# Fitting an antibody to a DUF4303 domain-containing protein

How can one binding surface satisfy nonpolar strands, exposed backbone and acidic loops at once? That is the problem posed by this site on a DUF4303 domain-containing protein from Photobacterium kishitanii. The binder is an antibody Fv. Complex structures and binding effects alike are computed here, not measured.

Target: MKENIPDFLIEMSKQMREQEQICIKDPIWQVRYRKNVVTEEGYNQSHWIIIEIEDGSTLYDSEHDLNFNPLLSYLFDNSPDWVIEWAKNNKYTDIKQEDGEITVDCFETFSDTFNDKFVPDHEKLPDCVTKVYMQKIETVVKSCFTKNDAEAFIARKQHDYPELYIYVDNMTFCHQMIKLREWIVSLTKENDNC

Starting design: VH: QVQLQQSGPELVRPGVSVKISCKGSGYTFTDYYIHWVKQSHAESLEWIGVIDPEDGEPNYNQKFKDKATMTVDISSSTAYLELARLTSEDSAIYYCARSYFITSFGKYWGQGTLVTVSS VL: DIVMTQTPKFLLVSAGDKVTITCKASQSIPLELTWYQQKPGQSPKLLIYYGKNRLAGVPDRFTGSGYGTDFTFTISTVQAEDLAVYFCQQNFDPPPTFGGGTKVEIK

The two are predicted to dock like this:
């Protein structure tokens, strides 16, 4: 490049110099997202969920949920026979079923008992729900020389993805990228950094 | 009973547009995504896109972005698919399907709407 | 897009035979695979989700297995009412994509 360096390269050079972190040499700014995918037990699972099988909605998430109340409410409506049998097996007597409908004196008291004693792996779950193991997968969507460019991508494209975030990686072992980065940075440096 | 009821068959000339409806009943319409799927022949299924009825936000398969427009009317619990500038390649059965997940289809599908484009 | 390659395209079998259909994904999709049945003149019907889980009311003769890229759908003892086209579908990355289908006919 002779003497007519495009304005965008000058701006890029300034941004790259200002954005370098001391512990992250030769930074590359990645746009990433995380998503949960279904896997098998023993295949890098991070957590498990219980889903209803009609549409796959989550009734319990072992990572985020503090109790089984949504699952219990679903089972009241969709598998009352199972709830009654569970209550019998756990010696809870203030619950009964009349004409296919569950009647409980105090839902809060029953739900406290359920949350204290229910262990998914110790129970045969009813056919309307299933437990699945989840794996977290992180995906790099874009890699940018500057944080500003990564932020612009997120602002433009967030609606097409799960929550996007910026991750700073380095160019280690990418010798041509490192050389290009060094050249770009040099476009705005005085002769004090060799 | 959860049901997705689609509008009837359409026989149209090339170059016009059609609008297909999918009425959801027996559930809370805004709690579930509505997908649209094209079946050109018995062994050819293609995803057109998905729409969230809660805010009307569509997500299109890039292949159909210039062909299809998805909308919803919450007050009537009805999703719509509009197909523009029809050609013979648009002749197909079009299905709606309900799902909780944006990329996965559930149990409930509409009966299909046959669109025939003929000169 | 993730390409789903489904084989065979066509099977002619006798009642009581075992049917085996395979589906191969162009990249790993752990267990994010669904199997559908479509009988003549009907919309697709979900049989198996997350690779191996039968929907309630689906007979035991229908099974799914596999992980990652290679998936198998089996009808252990095919019956006359199983005449249909069977599809796999991935739900790992948008757009969701379908296999080319397997038409099963009963002699």
């Amino acid at each position: 490049m002779k003497e007519n360096i495009p304005d965008f390269l000058i701006e890029m050079s300034k941004q790259m110099r200002e954005q370098e972190q001391i512990c992250i040499k030769d930074p590359i700014w990645q746009v990433r997202y995380r998503k949960n995918v279904v896997t098998e037990e023993g295949y890098n699972q991070s957590h498990w969920i219980i889903i209803e099988i009609e549409d796959g909605s989550t009734l319990y998430d072992s990572e985020h949920d503090l109790n089984f109340n949504p699952l219990l409410s679903y089972l009241f409506d969709n598998s009352p026979d199972w709830v009654i049998e569970w209550a019998k097996n756990n010696k809870y007597t203030d619950i009964k079923q009349e004409d296919g409908e569950i009647t409980v004196d105090c839902f809060e008291t029953f739900s406290d008992t359920f949350n204290d004693k229910f262990v998914p792996d110790h129970e045969k779950l009813p056919d309307c729900v299933t437990k699945v193991y989840m794996q977290k997968i992180e995906t790099v969507v874009k890699s940018c020389f500057t944080k500003n460019d990564a932020e612009a991508f997120i602002a433009r494209k967030q609606h097409d993805y799960p929550e996007l975030y910026i991750y700073v990686d380095n160019m280690t072992f990418c010798h041509q990228m490192i050389k290009l980065r060094e050249w770009i940075v040099s476009l705005t440096k005085e002769n004090d950094n060799c | 009973q959860v049901q997705l009821q689609q509008s009837g068959p359409e026989l149209v000339r090339p170059g016009v547009s059609v609008k297909i409806s999918c009425k959801g009943s027996g559930y809370t319409f805004t709690d579930y995504y509505i997908h649209w799927v094209k079946q050109s022949h018995a062994e050819s299924l293609e995803w057109i896109g998905v729409i969230d009825p809660e805010d009307g936000e569509p997500n299109y398969n890039q292949k159909f972005k210039d062909k299809a427009t998805m909308t919803v009317d919450i007050s009537s619990s009805t999703a719509y698919l509009e197909l523009a500038r029809l050609t013979s390649e648009d002749s197909a059965i079009y299905y709606c399907a309900r799902s909780y997940f944006i990329t996965s289809f559930g149990k409930y599908w509409g009966q299909g709407t046959l669109v025939t484009v003929s000169s | 897009d993730i390409v789903m390659t489904q084989t065979p395209k066509f099977l002619l079998v006798s009642a009581g035979d075992k049917v085996t259909i395979t589906c191969k994904a162009s990249q790993s999709i752990p267990l994010e695979l669904t199997w559908y049945q479509q009988k003549p003149g009907q919309s697709p019907k979900l049989l198996i989700y997350y690779g191996k889980n039968r929907l309630a009311g689906v007979p035991d003769r229908f099974t799914g297995s596999g992980y990652g890229t290679d998936f198998t759908f089996t009808i252990s003892t095919v019956q006359a009412e199983d005449l249909a086209v069977y599809f796999c579908q991935q739900n790992f990355d948008p757009p969701p994509t379908f296999g080319g289908g397997t038409k099963v006919e009963i002699k």

H: and L: mark heavy- and light-chain residues, numbered sequentially along each chain; unprefixed residues belong to the target. Each mutant is made from the running best and compared with it.

## CDR-L1 and the Asp55 region

What does L:L31M do?

Result: It is predicted to be damaging. L:Leu31 forms a backbone hydrogen bond with Val38 and lies against Val38, Thr39 and Glu40. The mutant gives no reliable pose, but unbranched, flexible methionine may fill this space less well.

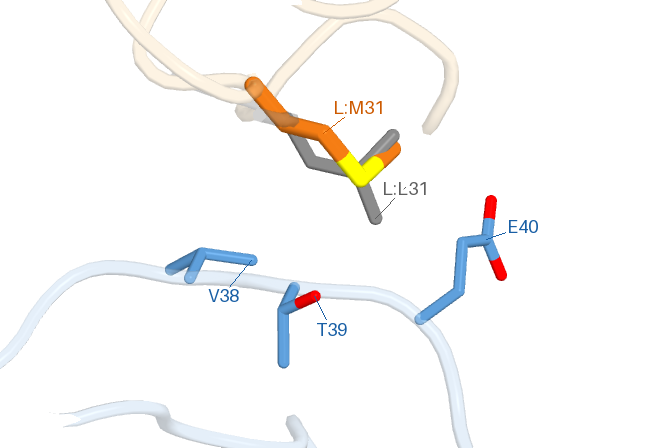
L:L31M beside Val38, Thr39 and Glu40, with the old side chain gray, the new one orange and target residues blue. Only one of the repeated predictions is pictured each time, with dashes for its possible hydrogen bonds; the discussion ignores those that don't recur across predictions.

How does L:E32D fare?

Result: The calculation strongly disfavors it. L:Glu32 rests on Val37 and Val38 and hydrogen-bonds to the Val38 backbone. Aspartate yields no dependable pose; it probably offers less nonpolar surface to the valines while keeping a charge near them.

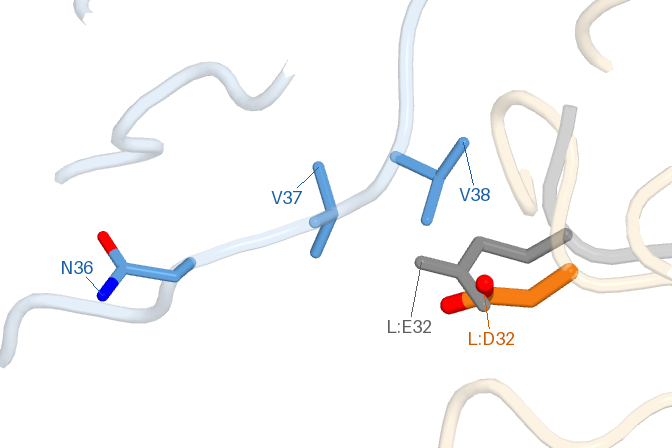
L:E32D with Asn36, Val37 and Val38.

What happens when H:Y32W is combined with H:R98K?

Result: The pair is predicted to be harmful. H:Tyr32 leans on Asp55, and H:Arg98 forms a salt bridge with it. A larger ring or shorter cation could upset this arrangement, but the mutant's pose is uncertain and neither edit can be singled out.

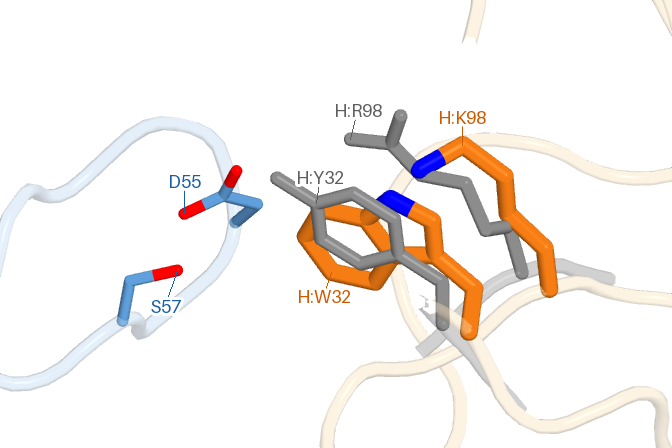
H:Y32W and H:R98K near Asp55 and Ser57.

What is the effect of L:E32M?

Result: It is predicted to be advantageous and becomes the running best. L:Met32 gives up glutamate's hydrogen bond but keeps the packing on Val37 and Val38. Taken with the aspartate mutant, this suggests that the valines prefer a long, nonpolar neighbor.

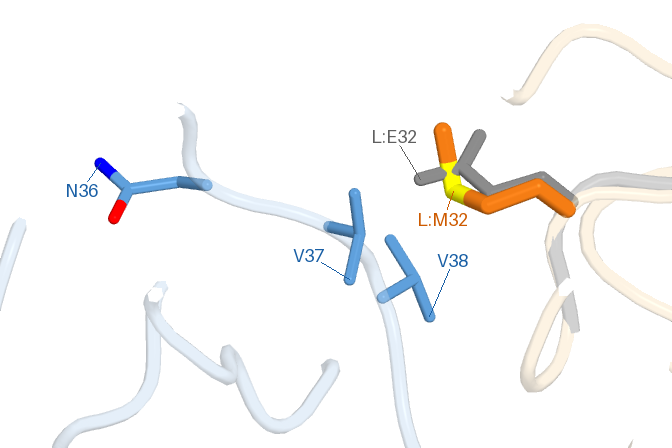
L:E32M with Asn36, Val37 and Val38.

## Around Glu54, Glu40 and Lys35

Does H:K107R change anything?

Result: It is predicted to be harmless, with no clear gain, so lysine stays. Arginine preserves the salt bridge to Glu54 and adds packing there, while L:Pro30 gains contact with Val37 and L:Tyr67 with Thr39. Either cation appears to serve.

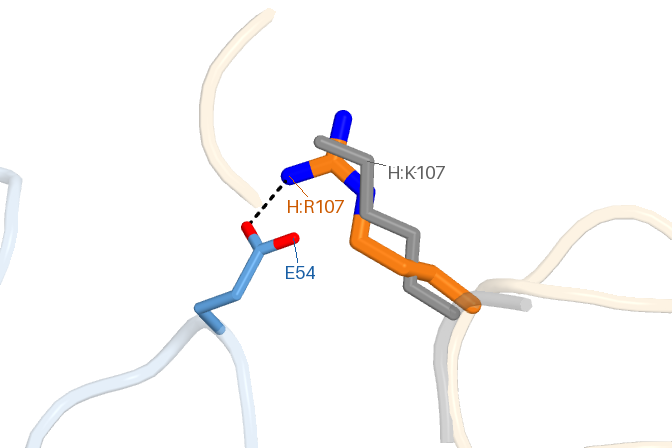
H:K107R beside Glu54.

How is L:K52Y received?

Result: The calculation finds it severely damaging. L:Lys52 forms a salt bridge with Glu40, which neutral tyrosine cannot reproduce. No trustworthy pose emerges, so the lost charge is a likely explanation, though ring bulk may also matter.

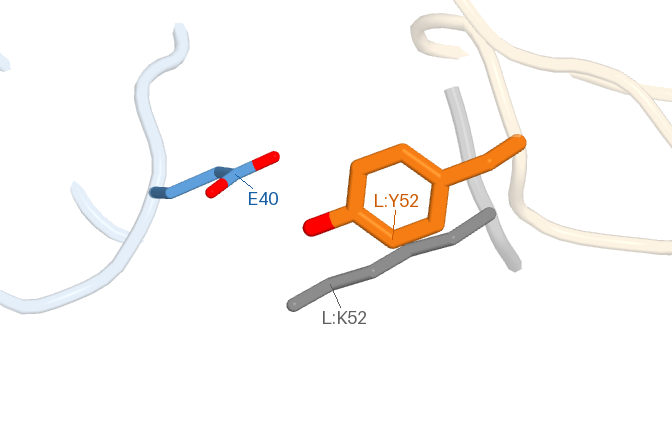
L:K52Y beside Glu40.

What follows from H:N59S together with L:F92W?

Result: They are predicted to be very harmful. H:Asn59 has no lasting target contact, whereas L:Phe92 sits against Val37 and Ile137 and hydrogen-bonds through its backbone to Lys35. Tryptophan might crowd that patch, but the pose is unresolved and the edits are not tested separately.

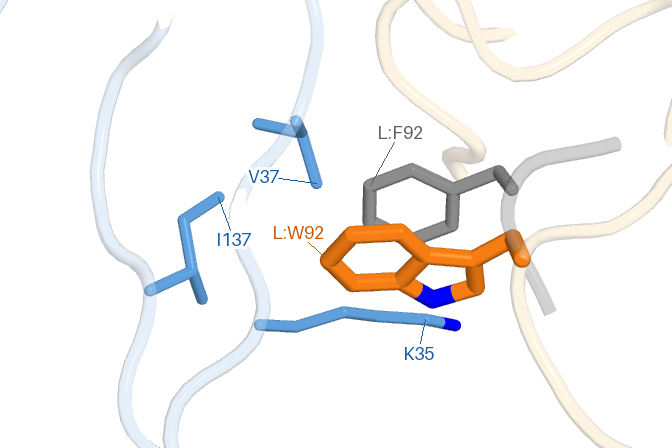
L:F92W with Lys35, Val37 and Ile137.

## The Asp55–Gly56 loop and the Val38 strand

How does H:Y32H compare?

Result: It is predicted to be tolerated, leaving the running best unchanged. H:Tyr32 now both packs against Asp55 and hydrogen-bonds to it. Histidine retains only the packing, which suggests that this hydrogen bond is dispensable.

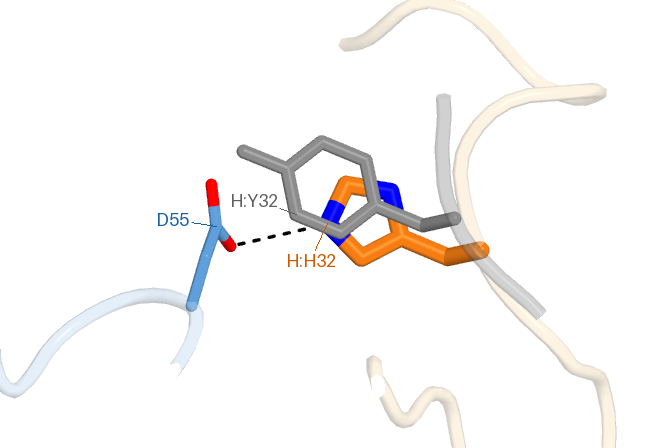
H:Y32H beside Asp55.

What does H:F101I bring?

Result: The calculation is neutral, and phenylalanine stays. H:Phe101 lies on Gly56; isoleucine only grazes Asp55 and Gly56, while L:Tyr67 gains packing on Thr39. An aromatic ring seems unnecessary here.

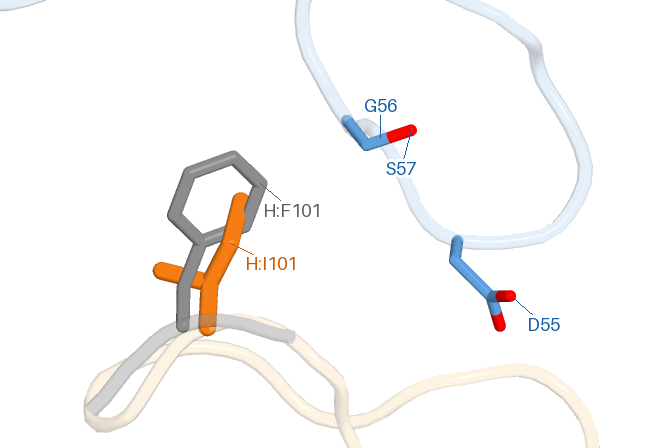
H:F101I near Asp55, Gly56 and Ser57.

What comes of L:L31T?

Result: It is predicted to be highly damaging, and no convincing pose is found. Threonine is shorter and more polar than leucine and branches next to the backbone. It may lose the packing along Val38, Thr39 and Glu40 or disturb the backbone hydrogen bond.

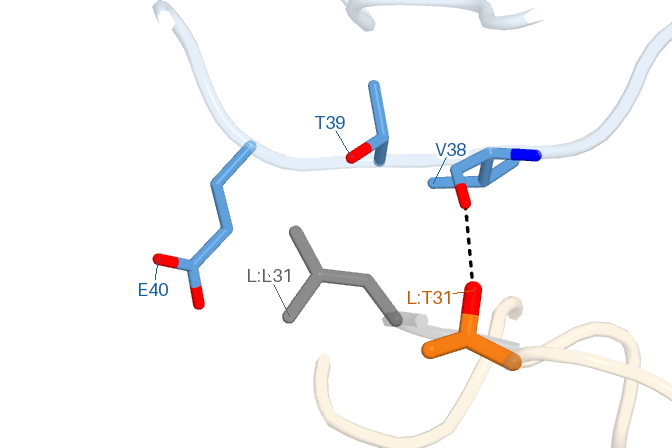
L:L31T with Val38, Thr39 and Glu40.

And H:F101Y paired with L:L31V?

Result: The calculation heavily disfavors this mutant, leaving its pose undetermined. One edit adds a hydroxyl to the ring over Gly56; the other shortens the side chain along Val38. Valine resembles threonine in shape, which makes it a suspect, but either edit could contribute.

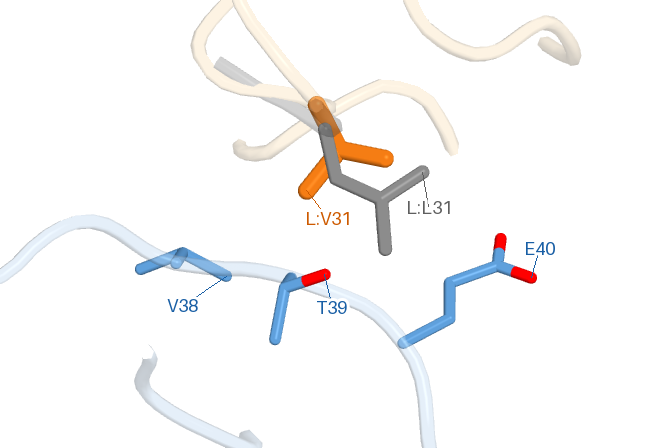
L:L31V with Val38, Thr39 and Glu40.

## Partners of Glu54 and Lys35

What is the outcome of H:Y108Q?

Result: A large loss is predicted. H:Tyr108 packs on Glu54 and hydrogen-bonds to it, whereas glutamine holds no stable target contact. L:Tyr67 gains packing on Thr39 without compensating. The rigid ring probably places its hydroxyl where a flexible amide cannot stay.

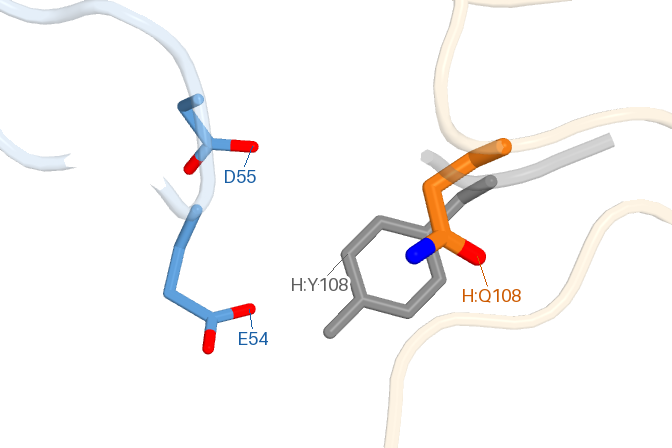
H:Y108Q near Glu54 and Asp55.

How does L:D93T turn out?

Result: It is strongly disfavored by the calculation. L:Asp93 forms a salt bridge with Lys35, and threonine has no charge to offer. The mutant cannot be placed reliably, but losing that ion pair is a plausible cause.

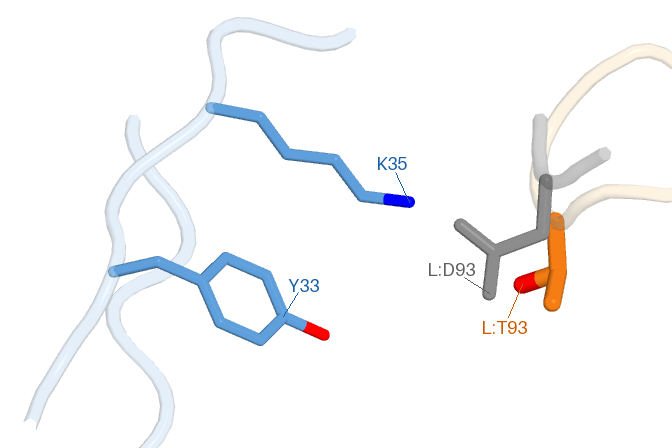
L:D93T near Tyr33 and Lys35.

## CDR-H3 along the Ile53–Ser57 loop

What do H:Y100W and H:F101I do together?

Result: They are predicted to be helpful, and both enter the running best. H:Tyr100 simply packs on Asp55; H:Trp100 contacts Ile53 as well and hydrogen-bonds to the backbone of Ile53 and Glu54. H:Ile101 takes over the contact with Gly56. H:Ile102 newly meets Ile51, Ile53 and Gly56, although H:Tyr108 loses its packing on Glu54.

Since H:F101I alone is neutral, the gain probably comes from tryptophan's broad ring and hydrogen bonding, though it may depend on the isoleucine beside it.

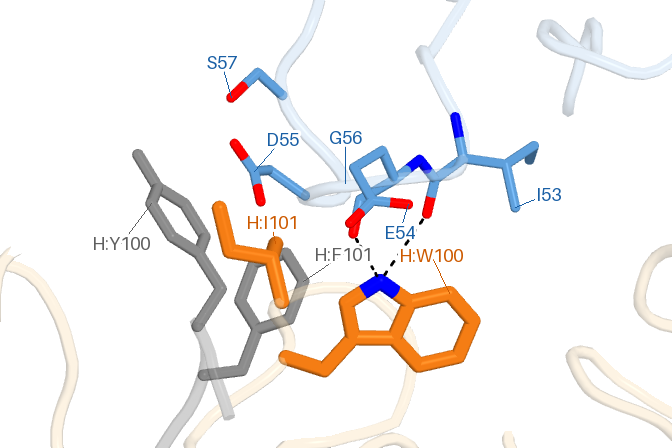
H:Y100W and H:F101I along Ile53 to Ser57, with the old binder laid onto the new pose.

What about H:G106P?

Result: It is predicted to be harmful. Neither glycine nor proline makes a steady target contact, yet H:Trp100 loses its packing on Ile53 and its hydrogen bonds to the Ile53 and Glu54 backbone, picking up Ser57 instead. Proline's restricted backbone may reshape the loop.

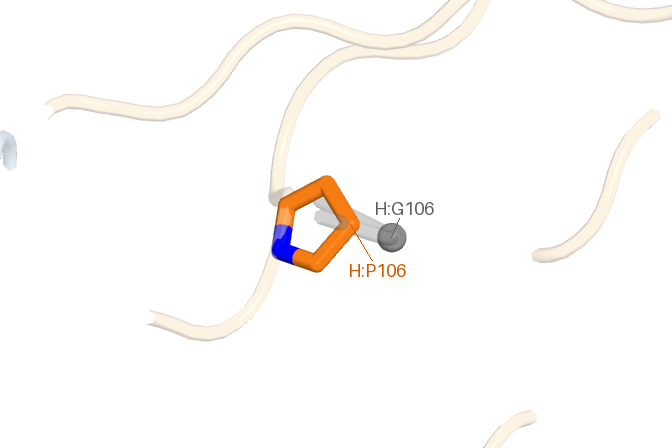
H:G106P, with no target residue close enough to be drawn.

How does H:I101Y fare?

Result: The calculation disfavors it. Tyrosine keeps the packing on Gly56 and adds a hydrogen bond to its backbone, while L:Tyr50 gains contact with Ile51. However, H:Trp100 again trades its Ile53 packing and backbone hydrogen bonds for contact with Ser57. That loss seems to outweigh the gains.

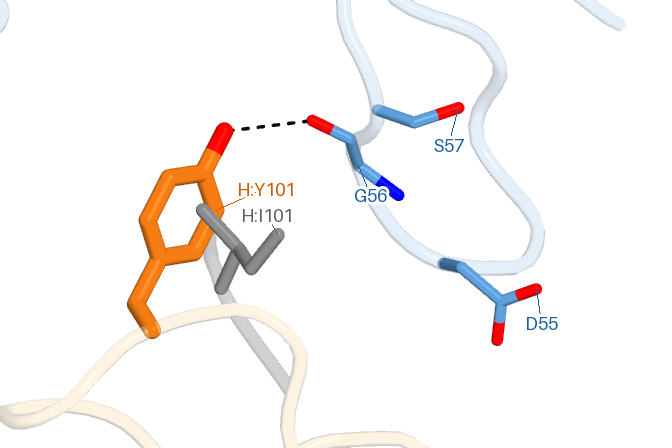
H:I101Y near Asp55, Gly56 and Ser57.

## The whole interface

The best design carries L:E32M, H:Y100W and H:F101I. The calculation favors it far above the start, with moderate confidence in the interface.

Final design: VH: QVQLQQSGPELVRPGVSVKISCKGSGYTFTDYYIHWVKQSHAESLEWIGVIDPEDGEPNYNQKFKDKATMTVDISSSTAYLELARLTSEDSAIYYCARSWIITSFGKYWGQGTLVTVSS VL: DIVMTQTPKFLLVSAGDKVTITCKASQSIPLMLTWYQQKPGQSPKLLIYYGKNRLAGVPDRFTGSGYGTDFTFTISTVQAEDLAVYFCQQNFDPPPTFGGGTKVEIK

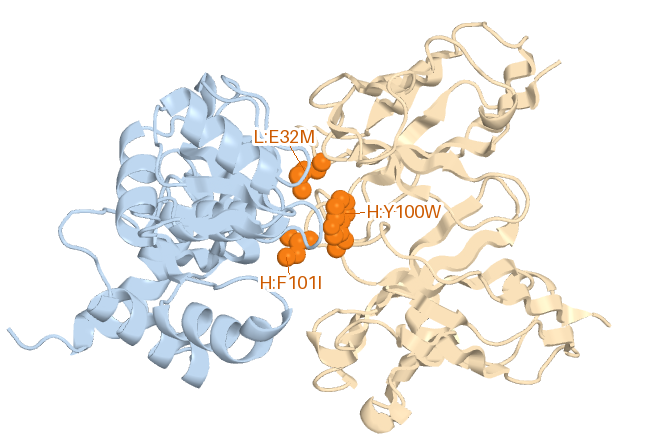
The final complex, with the target pale blue, the binder pale orange and side chains that differ from the start shown as orange spheres.

What does this target want from a binder? Along Val37 and Val38, the predictions favor nonpolar side chains: L:Leu31 with its backbone hydrogen bond, the long L:Met32, and L:Phe92 reaching to Ile137. They also favor opposite charges, with L:Asp93 facing Lys35, L:Lys52 facing Glu40, and lysine or arginine at H:107 facing Glu54.

At the Ile53–Gly56 loop, they favor H:Trp100 against the backbone, H:Ile101 and H:Ile102 packing alongside, and H:Tyr108 hydrogen-bonded to Glu54. Tyrosine or histidine can cover Asp55 from H:32.

The predictions argue against methionine or threonine at L:31, aspartate at L:32, glutamine at H:108 and removing the charges that meet Lys35 and Glu40. They also disfavor proline at H:106 and tyrosine at H:101, both of which cost H:Trp100 its modelled hold on the target backbone.